# Reshaping a minibinder against a HicB-like antitoxin

Our target is the HicB-like antitoxin of toxin-antitoxin system domain-containing protein from Lactobacillus.

Target sequence: MVFVVYPAILDDSENEKEYYTVTFPDVTGAITDGNGEGEAMARGSEILGAFLYDLPKDQLPVPTDIEVVRRNNPDKLVVPIFADLEKARRETKPATVKKIRRYLVIWLIKLKKLELIFLKL

Starting binder, 72 residues: SEIERRRAENARLTRELEAAQRYAKRLYRQFKAKGMPQSLIDSVESAKAGIDYQHGKHKRNVAEQEAADARQ

Predicted complex (target, then binder):
């Protein structure tokens, strides 16, 4: 078993209450969302696996101390999220088109929100 | 056939990923040119990095599938 744990920032400040955007300070480009902590953490674990499963162990990002992340994000929910990289390796290969499209949609929604901000300014 | 169907699905996803990459690149350039706050520029860069990563994964998956088909 290969389990990794990374601090995640759950931020609902620009969404409906308890609808979280999930980011990882140590895993650049990993973003997802969820309605409530449970869905946010489950989807967070999934995107960690998707980003990391094919990395050699010596190339895995070093997790930042979660207390540092909490100190730097005092108004946001910061939680540890783990992923089973052996499970991600098994599950990612056969169904990659569907998972890739789902993550793409999340990124496109994020880009659209950013574009709307740009157009207002 | 199954191979043709899979290739069509792969080609569609490739086009979607490439279009998303162009969109992210355009927004990045627009944000830089307008002098948007760095936090928003970083958010566009993070989205682009995520899309690029998924495109790379997709390309590797397609290459593996084509290699396996050739051995059959």
């Amino acid at each position: 078993m290969v389990f990794v744990v990374y601090p995640a920032i759950l931020d609902d400040s620009e969404n409906e209450k308890e609808y979280y955007t999930v980011t990882f300070p140590d895993v650049t480009g990993a973003i997802t969302d969820g309605n409530g902590e449970g869905e946010a953490m489950a989807r967070g674990s999934e995107i960690l696996g998707a980003f990391l499963y094919d990395l050699p162990k010596d190339q895995l990002p070093v997790p930042t101390d979660i207390e540092v992340v909490r100190r730097n994000n005092p108004d946001k929910l910061v939680v540890p999220i783990f992923a089973d990289l052996e499970k991600a390796r098994r599950e990612t290969k056969p169904a990659t088109v569907k998972k890739i499209r789902r993550y793409l949609v999340i990124w496109l929604i994020k880009l659209k929100k950013l574009e709307l901000i740009f157009l207002k300014l | 056939s199954e191979i043709e169907r899979r290739r069509a699905e792969n080609a569609r996803l490739t086009r979607e990923l490439e279009a998303a990459q162009r969109y992210a690149k355009r927004l990045y350039r627009q944000f830089k040119a307008k002098g948007m706050p760095q936090s928003l520029i970083d958010s566009v860069e993070s989205a682009k990095a995520g899309i690029d990563y998924q495109h790379g994964k997709h390309k590797r998956n397609v290459a593996e599938q084509e290699a396996a088909d050739a051995r059959q």

Every structure and binding outcome here is a computational prediction, and none comes from an assay.

## Around the target's F118

We begin with Q30E, which likely leaves complex formation unaffected. Position 30, on the binder's first helix, rests against the target's F118 as either glutamine or glutamate. The two have nearly the same shape, and the added charge seems to matter little. The starting design remains the current lead.

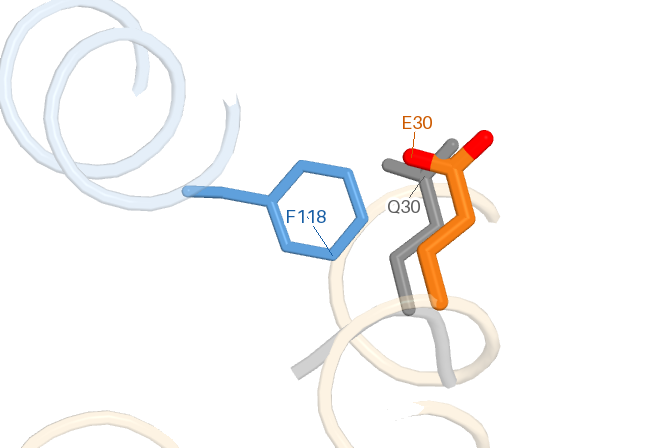
Q30E beside the target's F118, with the old side chain in gray, the new one in orange and the target in blue. In every panel, a dashed line is a polar contact in that particular model; the discussion ignores those that don't recur across predictions.

If K34V is applied to the binder, binding is predicted to stay flat. The lysine, further along the same helix, lies against the target's F118 and L121 and hydrogen-bonds to their backbone. Valine keeps only the packing with F118, so those bonds appear dispensable. The lead keeps its lysine.

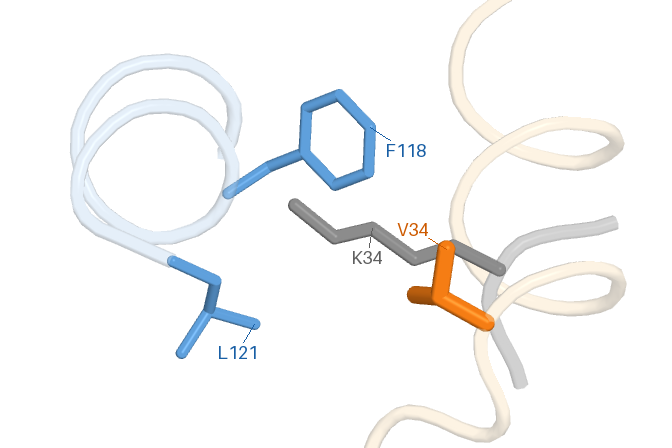
K34V with the target's F118 and L121.

## Across the two binder helices

For Q54M/K57L, on the second helix, the prediction is affinity parity. The binder's Q54 touches the target's Y103, while methionine also reaches F51, I100 and W107. At 57, leucine trades a hydrogen bond to the target's Y53 for packing against that residue and T92. The binder's I51 also loses the target's L104. Gains and losses may be cancelling, and we carry neither substitution forward.

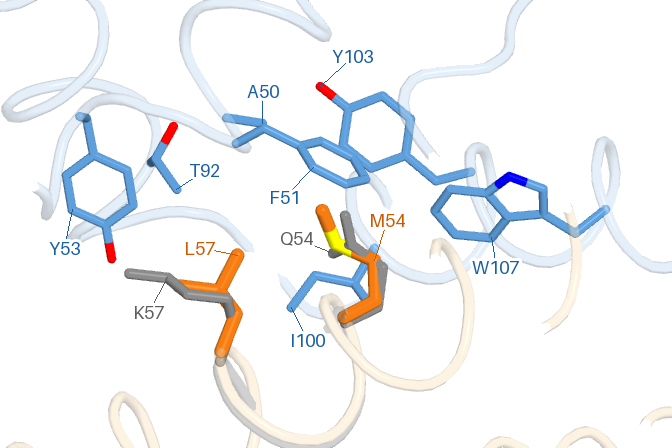
Q54M/K57L among the target's F51, Y53, T92, I100, Y103 and W107.

Compared with the current lead, the binder carrying Y23R shows essentially no change in computed affinity. This first-helix tyrosine meets the target's L108 and L111 and hydrogen-bonds to E115. Arginine gives up L108 and forms a salt bridge with E115, but the binder's R26 loses its own bridge to that glutamate. One ion pair seems simply to replace another, and the tyrosine stays.

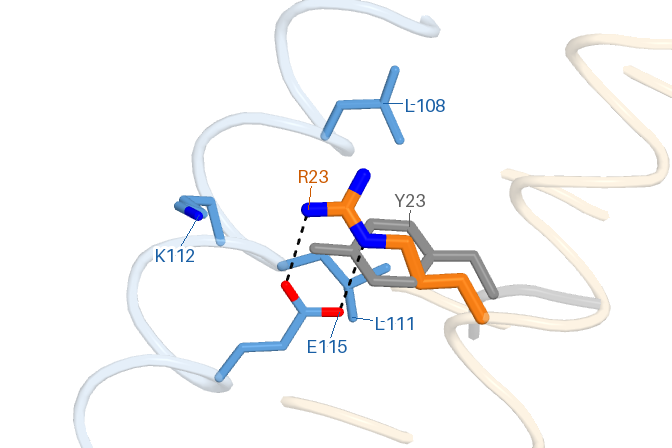
Y23R with the target's L108, L111, K112 and E115.

Should Q54N be made, recognition of the target is expected to continue unaltered. The shorter amide still touches the target's Y103, while the binder's Y53 loses a hydrogen bond to the backbone of target A50. Neither amide reaches as widely as methionine does, and we stay with glutamine.

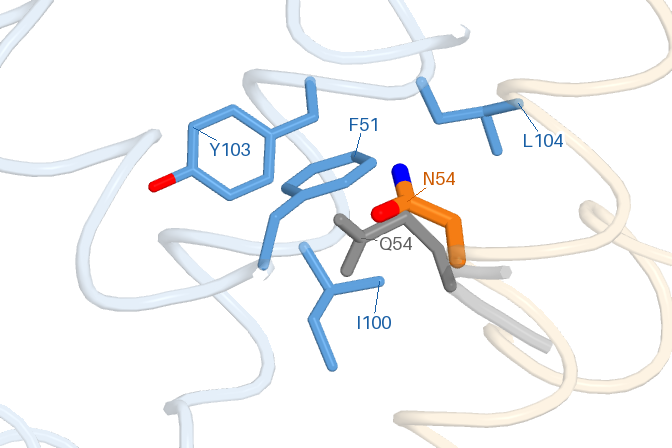
Q54N near the target's F51, I100, Y103 and L104.

The H58F variant's modelled affinity probably stays level with the current lead. Histidine, on the second helix, only grazes the target's I100, whereas phenylalanine settles against both V97 and I100. Neighbouring contacts shift in both directions: the binder's Q54 gains the target's W107, for example, while its A47 loses it. The extra packing brings no apparent net benefit, so we leave it behind.

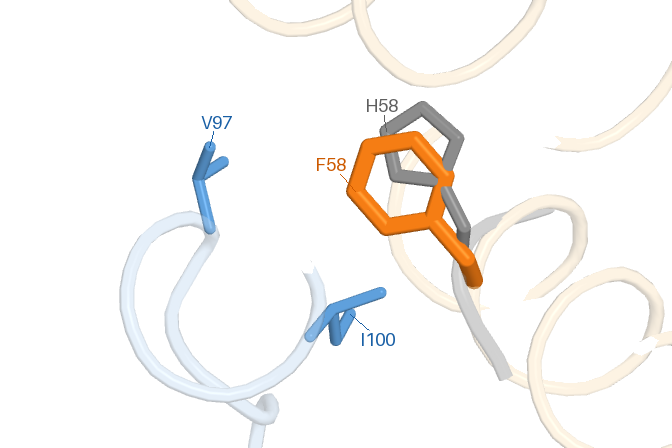
H58F beside the target's V97 and I100.

I51V/K57R is likely to leave complex formation much as it is. At binder position 51, valine covers the same target residues as isoleucine, L104 and W107. Arginine at 57 loses the lysine's hydrogen bond to the target's Y53 and only brushes A50 and A95. That bond seems to count for little in this design, and the lead is unchanged.

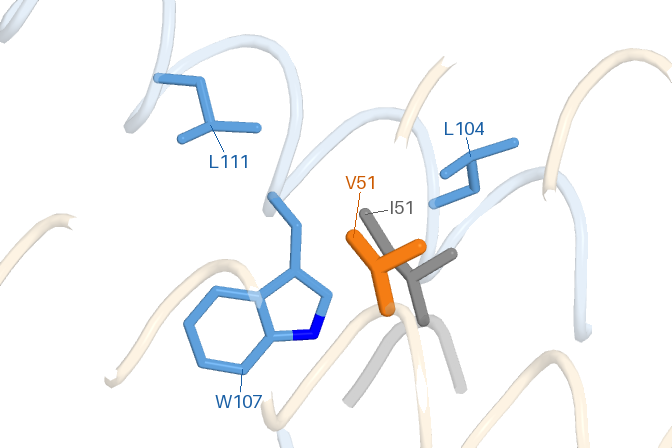
I51V with the target's L104, W107 and L111.

If we apply Y53V, predicted binding goes up. The binder's tyrosine, on the second helix, lies against the target's F51 and hydrogen-bonds to the backbone of A50 and F51. Valine keeps the packing and drops the bonds, so the contacts alone don't explain the gain. Perhaps a compact side chain lets the helix sit more comfortably here. Y53V becomes the current lead.

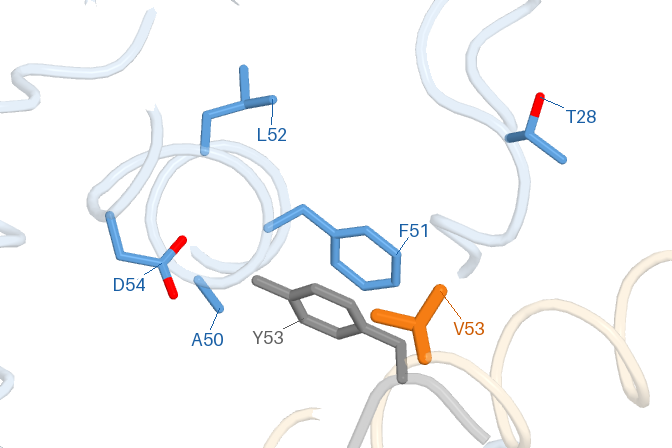
Y53V near the target's T28, A50, F51, L52 and D54.

With L13F/R26K, both on the first helix, we get predicted parity. Phenylalanine meets the same target residues as leucine, V97, I100 and R101, while the binder's L17 loses touch with I100. Lysine at 26 keeps its positive charge but has no lasting contact in place of arginine's salt bridge to the target's E115. The pair is tolerated, but we don't keep it.

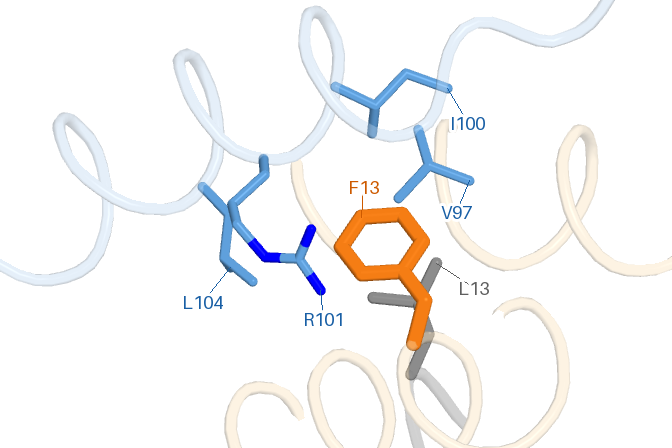
L13F against the target's V97, I100, R101 and L104.

Compared with the current lead, the binder carrying Q54M on its own shows a large gain in predicted affinity. Where glutamine touches the target's Y103, methionine spreads across A50, F51, I100, Y103 and W107. Nearby, the binder's A49 picks up the target's T28, and its K57 now packs against F51 and hydrogen-bonds to that residue's backbone.

A flexible, nonpolar side chain plausibly suits this aromatic-rich hollow better than an amide does. We saw the same methionine earlier without a gain, but there it came with leucine at 57 and tyrosine at 53, so context appears to matter. The lead is now Y53V/Q54M.

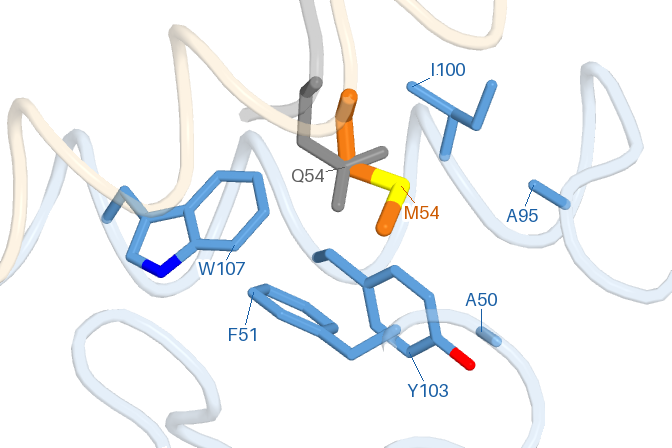
Q54M surrounded by the target's A50, F51, A95, I100, Y103 and W107.

## The first helix and the middle of the second

Should Q30E be made in this new background, recognition is again predicted to hold steady. Either side chain leans on the target's F118, and the changes on the second helix haven't made the charge useful. Glutamine stays.

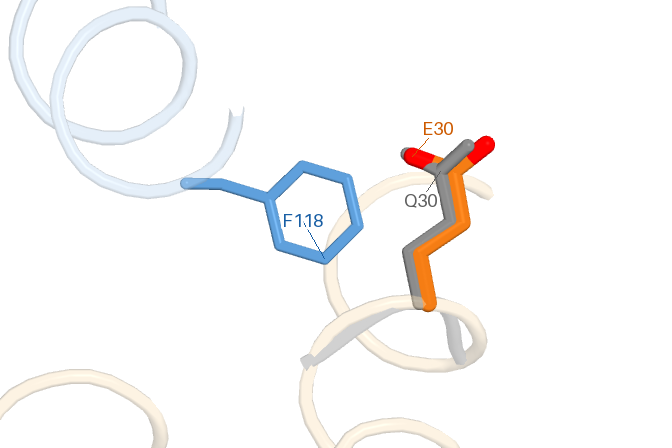
Q30E next to the target's F118.

The L27V/G50Q variant's computed affinity probably sinks far below the current lead. On the first helix, L27 lies across the target's L111, L114 and E115, and valine keeps only E115. On the second, G50 sits just within reach of the target's G29, F51 and W107. Glutamine there presses on W107, while the binder's A49 loses target T28 and its M54 loses target A50.

We may be removing nonpolar packing at one site and crowding a close approach at the other. This step can't divide the blame, and we discard both substitutions.

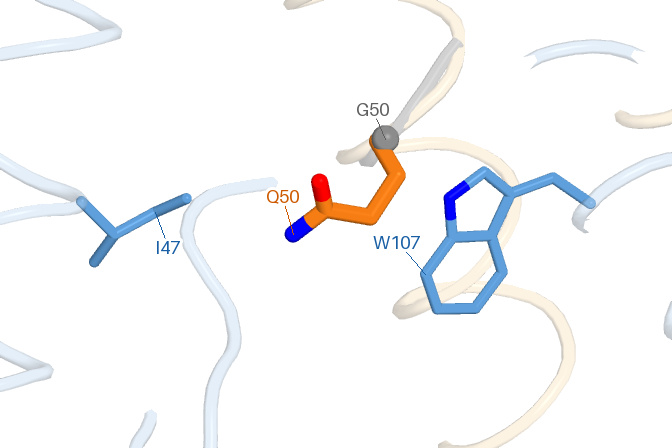
G50Q with the target's I47 and W107, the old binder laid onto the new pose.

Q30H likely has no real effect on complex formation. Histidine rests on the target's F118 just as glutamine does, though the binder's K34 loses its hydrogen bond to that residue's backbone. An amide, an acid and a ring now look interchangeable at position 30, and the lead stands.

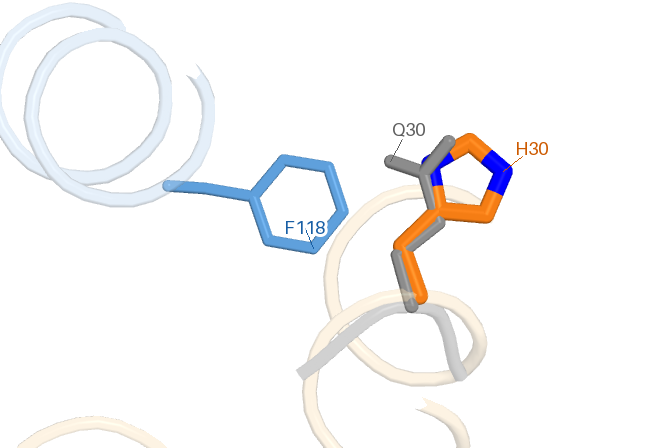
Q30H beside the target's F118.

## Around the target's F51, I100 and W107

If M54F/H58M is applied, binding is expected to go down. Phenylalanine meets the same target residues as methionine, and position 58 remains only loosely in touch near V97 and I100. Elsewhere, the binder's E9 loses the target's V97, and its R60 loses a hydrogen bond to the target's Y53. A rigid ring may fit the hollow less well, but the contacts don't settle this, and either substitution could be responsible. We keep M54 and H58.

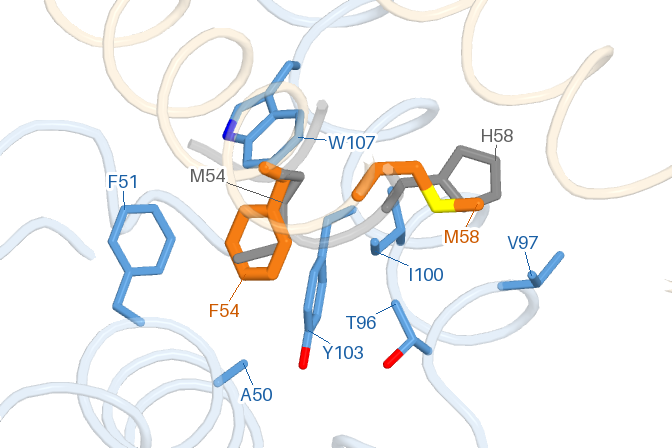
M54F/H58M among the target's A50, F51, V97, I100, Y103 and W107.

For E16N/A49R, the prediction is an affinity loss. On the first helix, E16 forms a salt bridge with the target's R101, and asparagine instead touches the target's I47. On the second, A49 rests on the target's T28, while arginine finds no stable partner.

The binder's R12 gains a salt bridge with the target's E91, but V53 and M54 both come away from the target's F51. This suggests a shifted pose, possibly because arginine is too bulky for alanine's place. Neither substitution is kept.

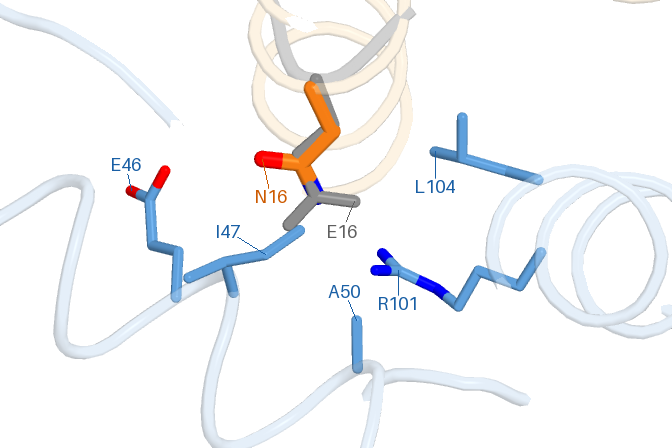
E16N with the target's E46, I47, A50, R101 and L104, the old binder laid onto the new pose.

Compared with the current lead, the binder carrying K57L shows a loss of predicted affinity. In this design, the lysine packs against the target's F51, hydrogen-bonds to its backbone and forms a salt bridge with the target's D54. Leucine can make neither polar interaction and lies against the target's A50 and Y53 instead. The binder's A49 also slips off T28.

Such a cost could have masked the methionine's benefit in Q54M/K57L, although the backgrounds differ and K57 had other contacts then. We keep the lysine.

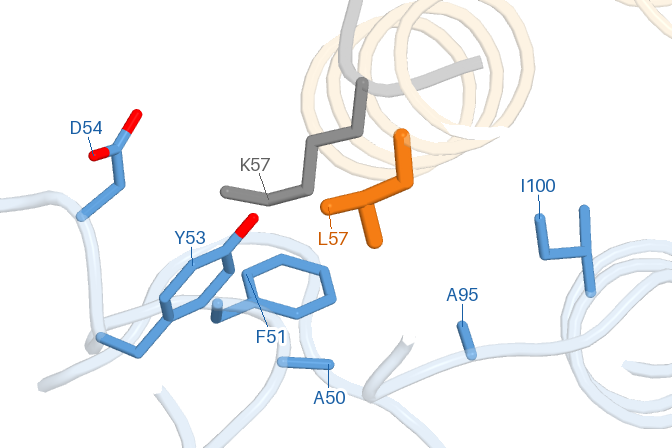
K57L near the target's A50, F51, Y53 and D54.

Should E16V/A47L be made, recognition of the target is predicted to improve. Valine at 16 gives up the salt bridge to the target's R101 and only skims L104. On the second helix, A47 touches the target's W107 and L111, and leucine extends this to I31 and K110. The binder's N61 gains a hydrogen bond to the target's T96, while its L40 loses target I117 and its M54 loses target A50.

Leucine filling spare room is the natural reading, though neither substitution is tested alone. Both are carried forward.

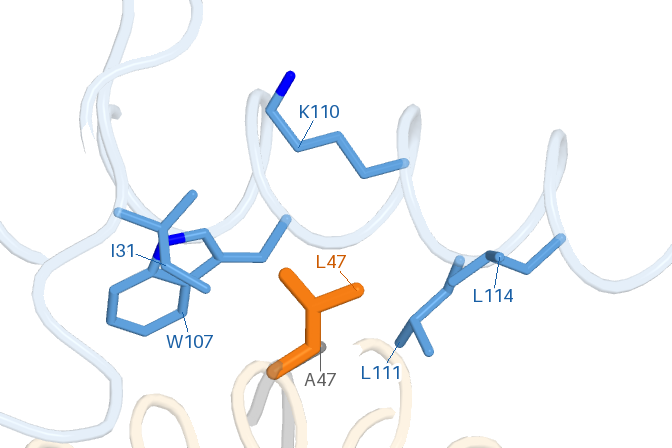
A47L among the target's I31, W107, K110, L111 and L114.

## What this target wants

The best design overall is E16V/A47L/Y53V/Q54M. It is predicted to bind far better than the starting design, with a confidently modelled interface.

Final sequence: SEIERRRAENARLTRVLEAAQRYAKRLYRQFKAKGMPQSLIDSVESLKAGIDVMHGKHKRNVAEQEAADARQ

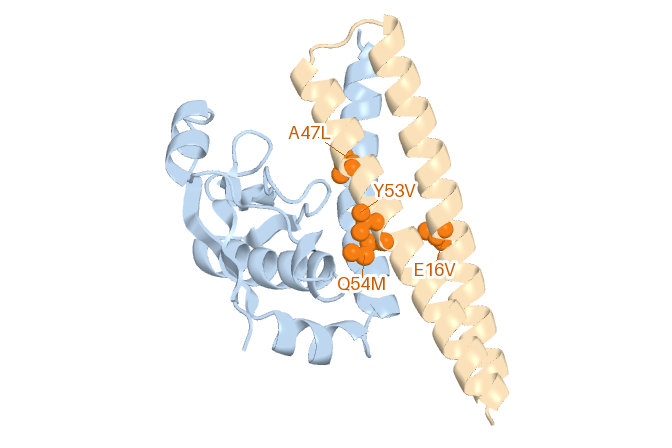
The whole final complex, with the target in pale blue, the binder in pale orange and the side chains that differ from the start as orange spheres.

The predictions favor a largely nonpolar face along the target's helical stretch from V97 to F118. The binder's L13 and L17 cover the I100 end, Y23, L27 and V44 cover the region around L111 and L114, and F31 and M36 meet F118. Most of these are never varied alone, so their role is inferred from the structure.

The clearest preferences lie on the binder's second helix. The predictions favor a flexible methionine at 54, between the target's F51, I100 and W107, and a compact valine at 53. Alongside these, they favor lysine at 57, within reach of the target's F51 backbone and D54. Leucine at 47 also looks useful, with the caveat that it arrives together with V16. Positions 23, 30 and 34 tolerate the alternatives tried, and the salt bridges from 16 and 26 appear expendable.

In this design, the predictions argue against leucine at 57. On the weaker evidence of paired substitutions, they also discourage bulky residues at 49 and 50, a shorter side chain at 27 and a rigid ring at 54. What they seem to reward is nonpolar packing of the proper size, with room left where the two proteins come close.